Client: Which surface of the target does this nanobody cover? The target is a putative SPP1-family phage head-tail adaptor from Bacillota.

Target sequence: MVERLDKKIEVWGKVEVHDEELNEDTFQDAKIKDKPIWCKIIPQTGSLQKQQANTMLSSVTHKIKVRYGAGKDITQDMWLIHQGHRFDIKYILDPYFAHQFLEIFCEEIIGG

Starting nanobody: DVQLVESGGGLVQPGGSLRLSCAASGFGFIILNMGWFRQAPGKEREFIGAIDVDSGDTFYAVSVKGRFTISRDNSKNTLYLQMNSLRPEDTAVYYCAAQILDLATGRVRPDYWGQGTLVTVSS

In silico complex, binder last:
């Protein structure tokens, strides 16, 4: 069955900008990609989250899948936005280095 | 620790079908992805396809798309490869692979392999 990517996410990160008033370089949040990219958003279950508690994936709430070409420049210091919801990136996996899909393991940040 | 054991290999005529199984056993891990590879004599290991254990979505290498089907029995941690319309060039050792979250170390282990099962397609 063909993988179906039915949602869109924005890719955000920190970019260096020159602050004219301070005459110094600062970092600001900005979109890394001009357009949202297609994805599939897969929530992780509560029982799976408990099993992961002492692992590198312990805070992960969602797995977000994108096509390799669309996501290959996404790094762990970036974050994803879907309909105003922020997802912090914890780990990025290329299944079998096949360069077809990326699995982005994320923590959804709920309410500031 | 996880162990992957392939079975179902053998001799089959061109145009025939064969179903391979891969049983994952052990404890202390969460399976993230499972997949199949093959290696023909004198060639590099070739990716065949994989299954996302969360969604059940599959994807395949172009060389086998439409002829091979991957499925998984979640209750038994068993991965299957249904091979149809077999050709002599499908002759290879077929390997099951898993990417796991190792609960003892807390780390993802992306390259876990079985020992393989031989498939020979010949008249």
């Amino acid at each position: 069955m063909v993988e179906r990517l039915d949602k869109k996410i924005e890719v955000w990160g920190k970019v260096e900008v020159h602050d004219e008033e301070l005459n110094e370089d600062t970092f600001q949040d900005a979109k890394i990609k001009d357009k949202p990219i297609w994805c599939k958003i897969i929530p992780q279950t509560g029982s799976l989250q408990k099993q992961q508690a002492n692992t590198m994936l312990s805070s992960v709430t969602h797995k977000i899948k994108v096509r390799y070409g669309a996501g290959k420049d996404i790094t762990q210091d970036m974050w994803l936005i879907h309909q105003g919801h922020r997802f912090d990136i914890k780990y990025i996996l290329d299944p079998y280095f096949a360069h077809q899909f990326l699995e982005i393991f994320c923590e959804e940040i709920i309410g500031g | 620790d996880v162990q992957l054991v392939e079975s179902g290999g053998g001799l089959v005529q061109p145009g025939g079908s064969l179903r391979l199984s891969c049983a994952a056993s052990g404890f202390g891990f969460i399976i993230l992805n499972m997949g199949w590879f093959r290696q023909a004599p004198g060639k590099e290991r070739e990716f065949i396809g994989a299954i996302d254990v969360d969604s059940g979505d599959t994807f395949y290498a172009v060389s086998v798309k439409g002829r091979f089907t991957i499925s998984r029995d979640n209750s038994k941690n068993t991965l299957y490869l249904q091979m149809n319309s077999l050709r002599p060039e499908d002759t290879a050792v077929y390997y099951c692979a898993a990417q796991i979250l190792d609960l003892a170390t807390g780390r993802v282990r992306p390259d876990y392999w079985g020992q393989g099962t031989l498939v020979t397609v010949s008249s």

Consultant: It covers several strands, their neighbouring loops and a helical stretch. Numbering runs sequentially along each chain, without an antibody scheme. Target Tyr96 sits among binder Asn33, Gly35, Phe37, Ala50 and Ala97. Aspartates in CDR2 pair with target Lys40, Lys63 and Lys65, while CDR3 covers target Met56 and Leu57. Every structure and binding effect here is computed by a predictive model rather than measured.

Client: How does the first trial, Asn33Glu/Gly106Leu, fare?

Consultant: It ranks lower than the start. Asn33 in CDR1 originally hydrogen-bonds to target Glu103, and Gly106 in CDR3 bonds backbone to backbone with target Met56. The variant cannot be placed reliably, so its contacts are unknown, and either substitution could be responsible.

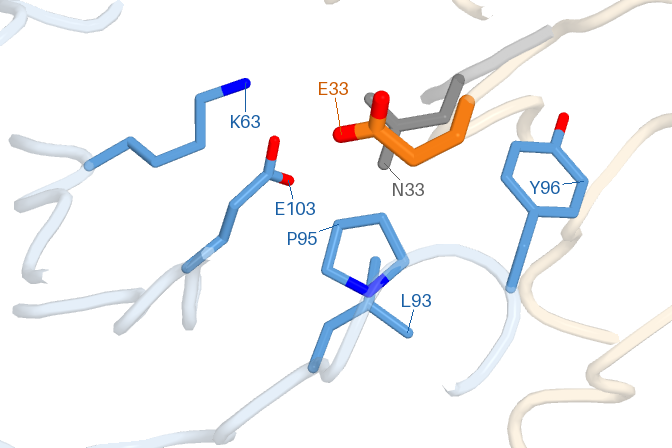
Asn33Glu near target Tyr96 and Glu103, with the old side chain gray, the new one orange and target residues blue. The close-ups each come from a single predicted structure, whose polar contacts are dashed; only those that persist from model to model count as bonds in the text.

Client: What about Asp52Trp/Ala97Leu?

Consultant: That ranks far lower, with no dependable binding geometry. Asp52 in CDR2 forms salt bridges with target Lys63 and Lys65, which tryptophan cannot make. Ala97 in CDR3 lies against target Tyr96, where leucine may be too bulky. Both could contribute.

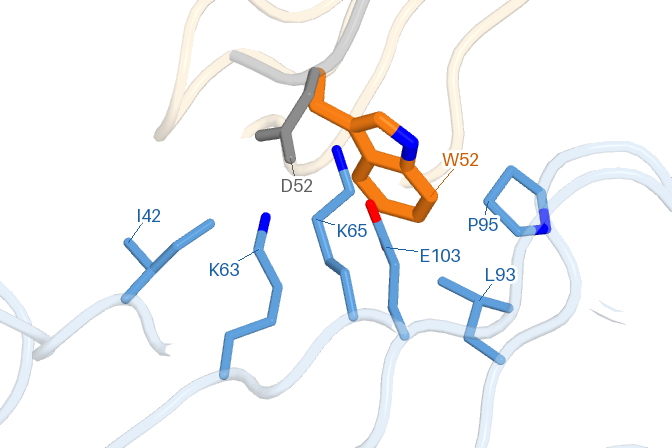
Asp52Trp, overlaid on the earlier pose, beside target Lys63 and Lys65.

Client: And Arg107Ala, in CDR3?

Consultant: The ranking is about the same, so the start stays. Both side chains only graze target Met56, suggesting that the arginine adds little.

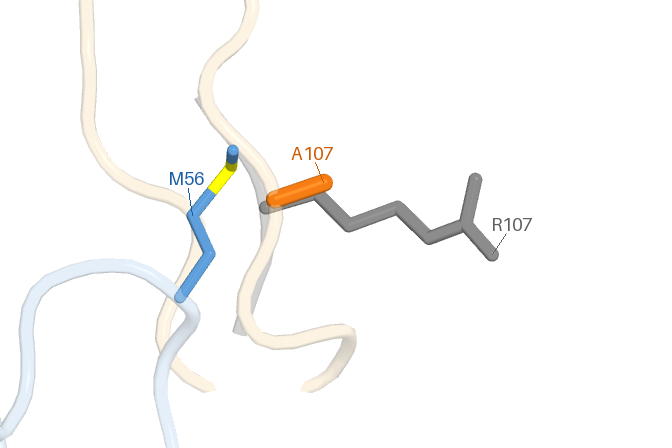
Arg107Ala beside target Met56.

Client: What does Ser55Lys do in CDR2?

Consultant: It ranks lower. The serine sits at the edge of contact with target Lys40, Ile42 and Lys65. The variant's placement is uncertain, but another positive charge beside those lysines would plausibly be repelled.

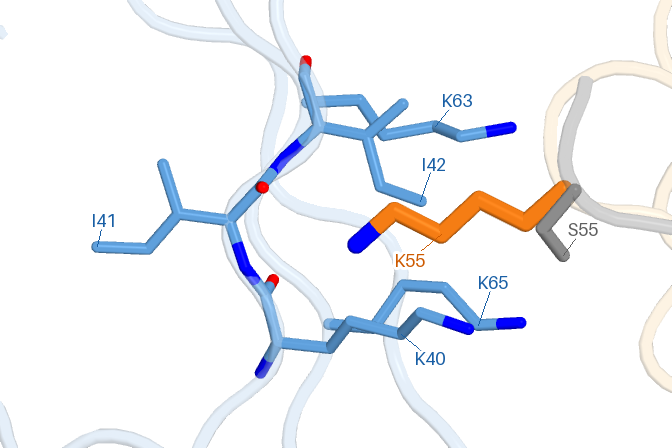
Ser55Lys, overlaid on the earlier pose, near target Lys40, Ile42 and Lys65.

Client: How does Asn33Glu/Arg109Leu compare?

Consultant: It ranks roughly level with the start and is not kept. Glu33 retains the backbone hydrogen bond to target Tyr96 and rests against Pro95, but now faces target Glu103 with a like charge. Binder position 109 makes no lasting contact either way. Elsewhere, binder Asp57 gains a salt bridge to target Lys65, and binder Gln99 trades contact with target Leu93 for a hydrogen bond to Tyr96. Gains and losses may cancel.

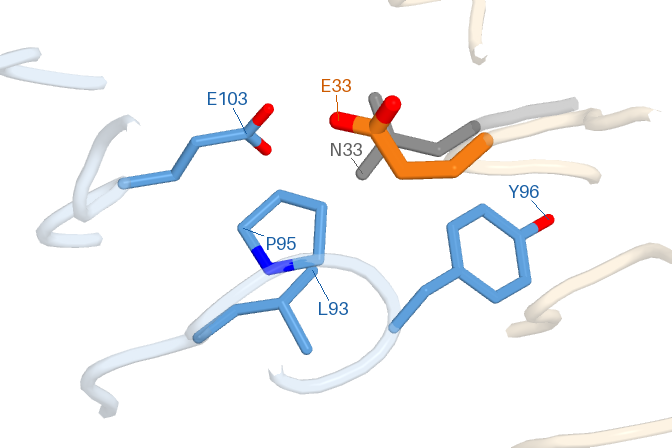
Asn33Glu among target Pro95, Tyr96 and Glu103.

Client: What happens with Phe59Leu/Arg107Tyr?

Consultant: This ranks higher and becomes the best design so far. In CDR2, Leu59 keeps contact with target Gln100 but gives up Phe101. Tyr107 lies against target Met56, which arginine only brushes. Aromatic rings pair well with methionine, a plausible source of the gain, though this trial does not separate the substitutions.

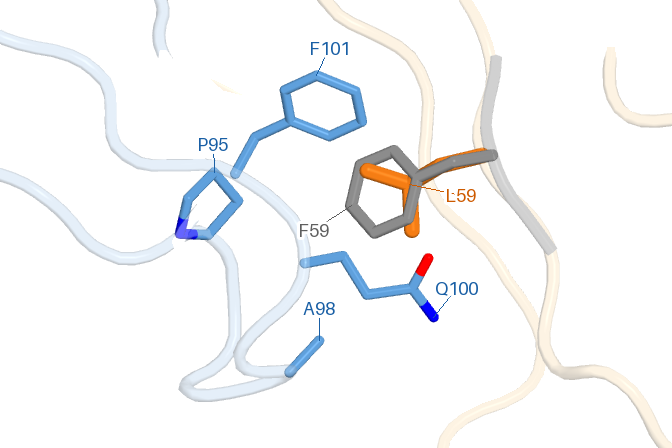
Phe59Leu beside target Gln100 and Phe101.

Client: On that background, what about Thr58Trp/Gly106Tyr?

Consultant: The pair ranks far lower. Beforehand, Thr58 in CDR2 lightly touches target Met1, and Gly106 holds the backbone of target Met56. No reliable arrangement emerges afterwards; a large ring might crowd either site.

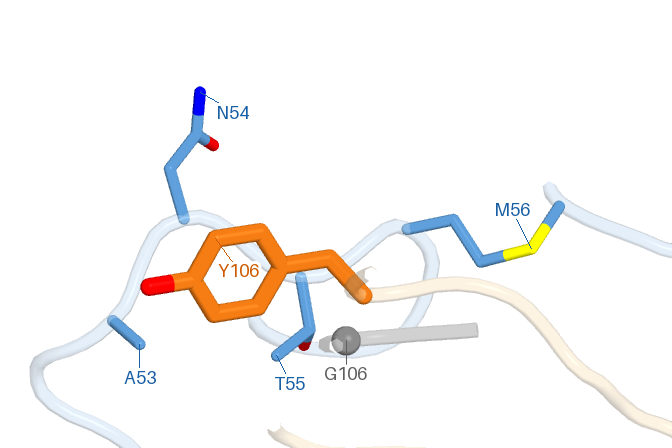
Gly106Tyr near target Asn54, Thr55 and Met56.

Client: And Asn33Glu/Tyr107Glu?

Consultant: It also ranks far lower, and its position on the target is unresolved. It replaces both the hydrogen-bond partner of target Glu103 and the ring against target Met56 with negative charges. Since Glu33 is tolerated alongside Arg109Leu, it need not explain the whole drop.

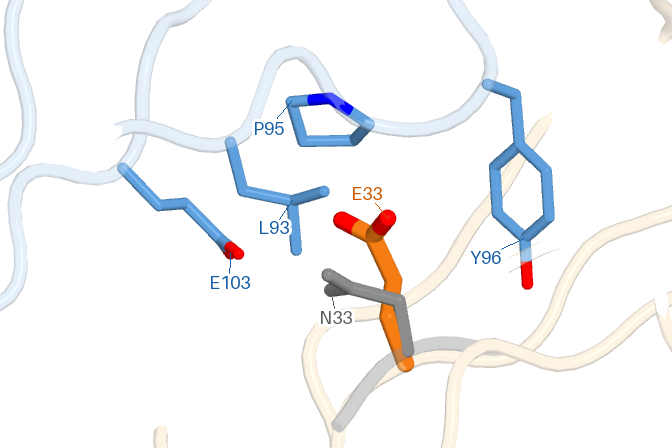
Asn33Glu, overlaid on the earlier pose, near target Tyr96 and Glu103.

Client: What does Asp54Glu do?

Consultant: It ranks higher and is carried forward with Leu59 and Tyr107. This CDR2 residue keeps its salt bridge to target Lys63, while its packing shifts from that lysine to target Ile42. The extra methylene probably lets it reach a hydrophobic neighbour without sacrificing the charge pair.

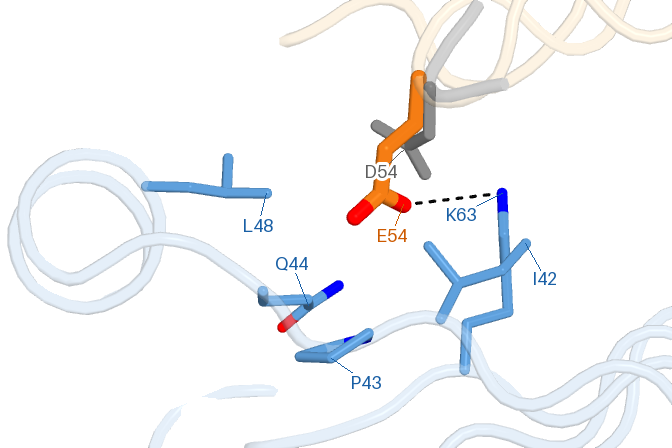
Asp54Glu beside target Ile42 and Lys63.

Client: How about Asn33Met/Gln99Phe?

Consultant: That variant ranks far lower. Binder Asn33 and CDR3's Gln99 both touch target Tyr96, with Gln99 also covering Leu93 and Pro95. Two larger, nonpolar side chains may overfill this region, but there is no trustworthy structure to confirm it.

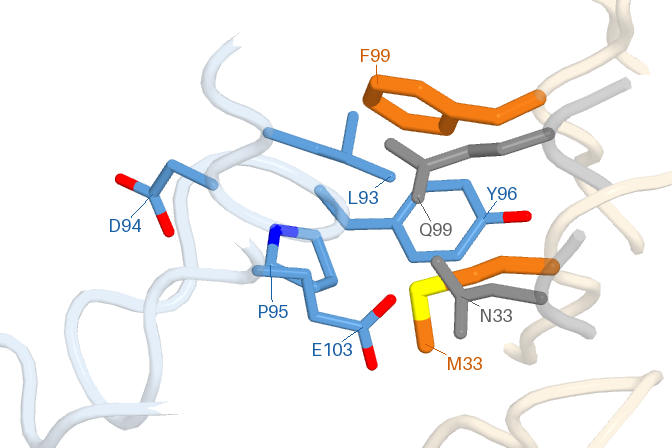
Asn33Met/Gln99Phe around target Leu93, Pro95, Tyr96 and Glu103.

Client: Where does Asn33Glu/Leu59Phe rank?

Consultant: Far lower than the best design so far. There, Asn33 hydrogen-bonds to target Glu103, and Leu59 only skims target Gln100 and Phe101. The new contacts are uncertain. Repulsion from Glu103 is possible, but the contacts do not explain why Glu33 variants range from level to far lower.

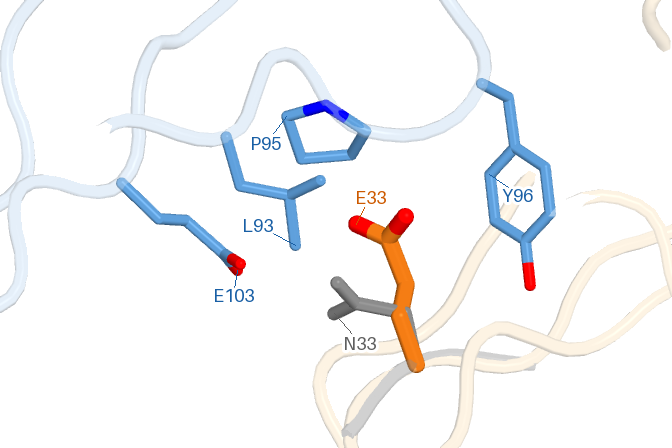
Asn33Glu, overlaid on the earlier pose, beside target Pro95, Tyr96 and Glu103.

Client: What about Gln99Leu?

Consultant: It ranks lower and is set aside. Leucine keeps contact with target Pro95 and Tyr96 but loses Leu93. Nearby, binder Asn33 swaps its hydrogen bond to target Glu103 for one to Tyr96. The reduced packing may account for the decline.

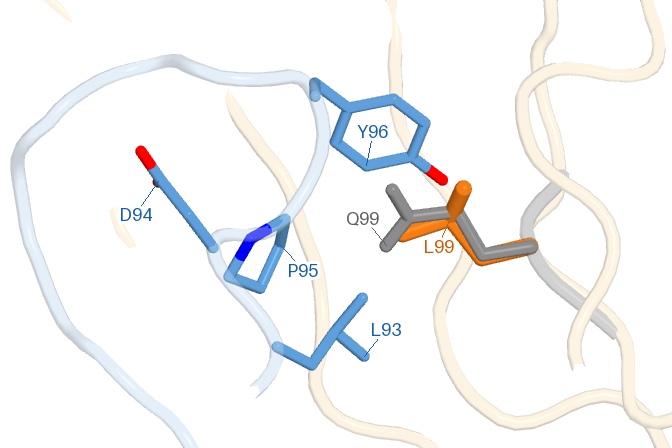
Gln99Leu near target Leu93, Pro95 and Tyr96.

Client: And Gly106Met?

Consultant: This substitution alone ranks far lower, leaving no convincing fit. Glycine's backbone bond to target Met56 may require a close approach or a conformation that a large side chain hinders. That reading also fits the lower-ranked pairs containing Leu106 and Tyr106.

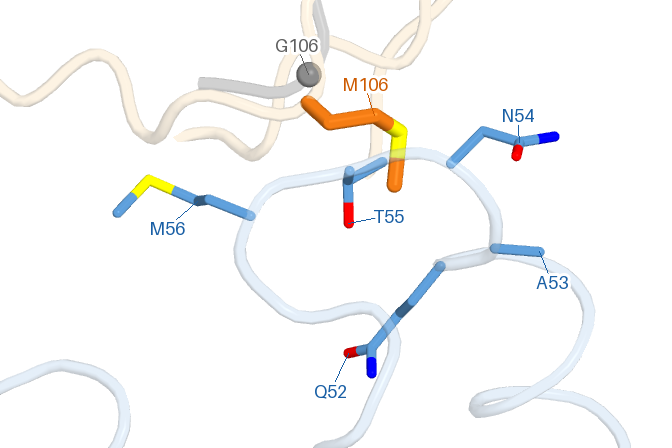
Gly106Met, overlaid on the earlier pose, near target Thr55 and Met56.

Client: How does Gly35Ala/Leu103Ile fare?

Consultant: It comes out lower. Gly35 in CDR1 makes a backbone hydrogen bond to target Tyr96, whereas alanine hardly meets that residue. In CDR3, Leu103 and Ile103 both just graze target Gln51 and Thr55. The added methyl at binder position 35 is the likelier cause, though it is not isolated.

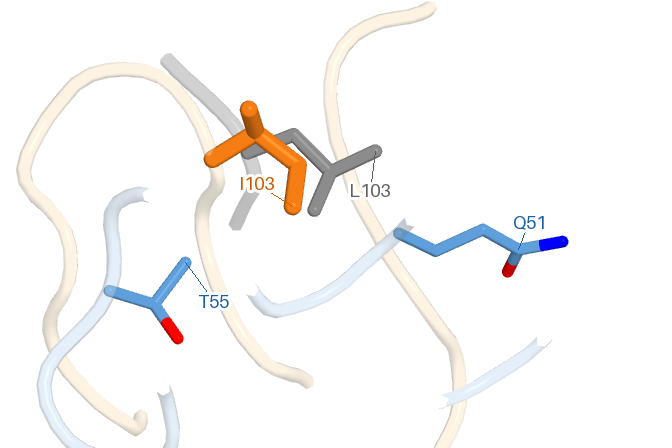
Leu103Ile beside target Gln51 and Thr55.

Client: What comes of Leu59Phe/Gln99Leu?

Consultant: Together they rank higher, giving a new best design so far. Phe59 settles against target Gln100 and Phe101, which leucine only skims, and Leu99 retains glutamine's contacts with target Leu93, Pro95 and Tyr96. Binder Ser55 gains a hydrogen bond to target Lys65, binder Thr58 gains a backbone bond to target Met1, and binder Asn33 again switches from Glu103 to Tyr96. Because Gln99Leu alone ranks lower, its value appears to depend on Phe59, perhaps through a small shift in how the binder sits.

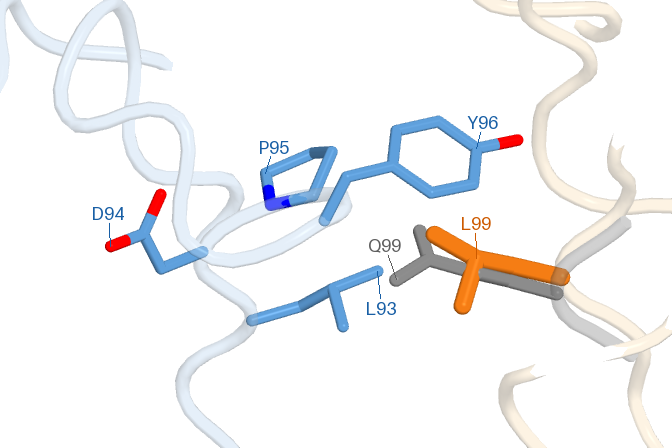
Gln99Leu with target Leu93, Asp94, Pro95 and Tyr96.

Client: And Thr58Trp/Leu101Phe?

Consultant: That ranks far lower and is not kept. Thr58 bonds through its backbone to target Met1 and Glu3, while Leu101 in CDR3 nestles among target Gln52, Thr55 and Leu57. The variant has no reliable placement, and either larger ring could disturb the fit.

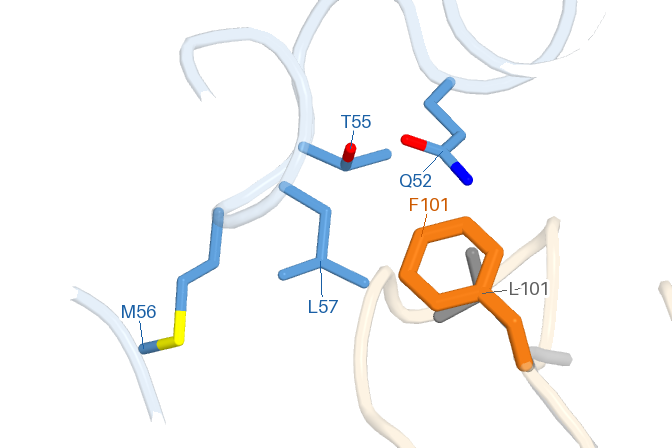
Leu101Phe among target Gln52, Thr55 and Leu57.

Client: Which design is best overall?

Consultant: The one carrying Asp54Glu/Gln99Leu/Arg107Tyr, with the original Phe59 restored. It ranks far higher than the start, and its predicted interface is moderately confident.

Final sequence: DVQLVESGGGLVQPGGSLRLSCAASGFGFIILNMGWFRQAPGKEREFIGAIDVESGDTFYAVSVKGRFTISRDNSKNTLYLQMNSLRPEDTAVYYCAALILDLATGYVRPDYWGQGTLVTVSS

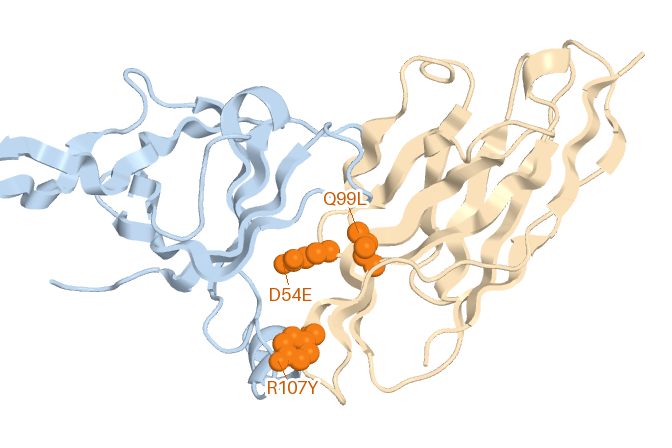
The whole final complex, with the target pale blue, the binder pale orange and side chains that differ from the start as orange spheres.

Client: What does this target want from a binder?

Consultant: The predictions favor a snug site for target Tyr96, with small Gly35 and Ala97 and neutral Asn33. Facing the target's lysines, they favor acidic side chains at binder positions 52, 54 and 57, with glutamate preferred at 54. Phe59 and Leu99 together supply hydrophobic packing, while Gly106 and aromatic Tyr107 suit the backbone and side chain of target Met56.

They argue most directly against lysine at binder position 55, bulk at 106, and Leu99 paired with Leu59. Larger aromatic rings at 52, 58, 99 and 101, and glutamate at 33 or 107, also look risky for predicted binding, although that evidence comes only from paired substitutions.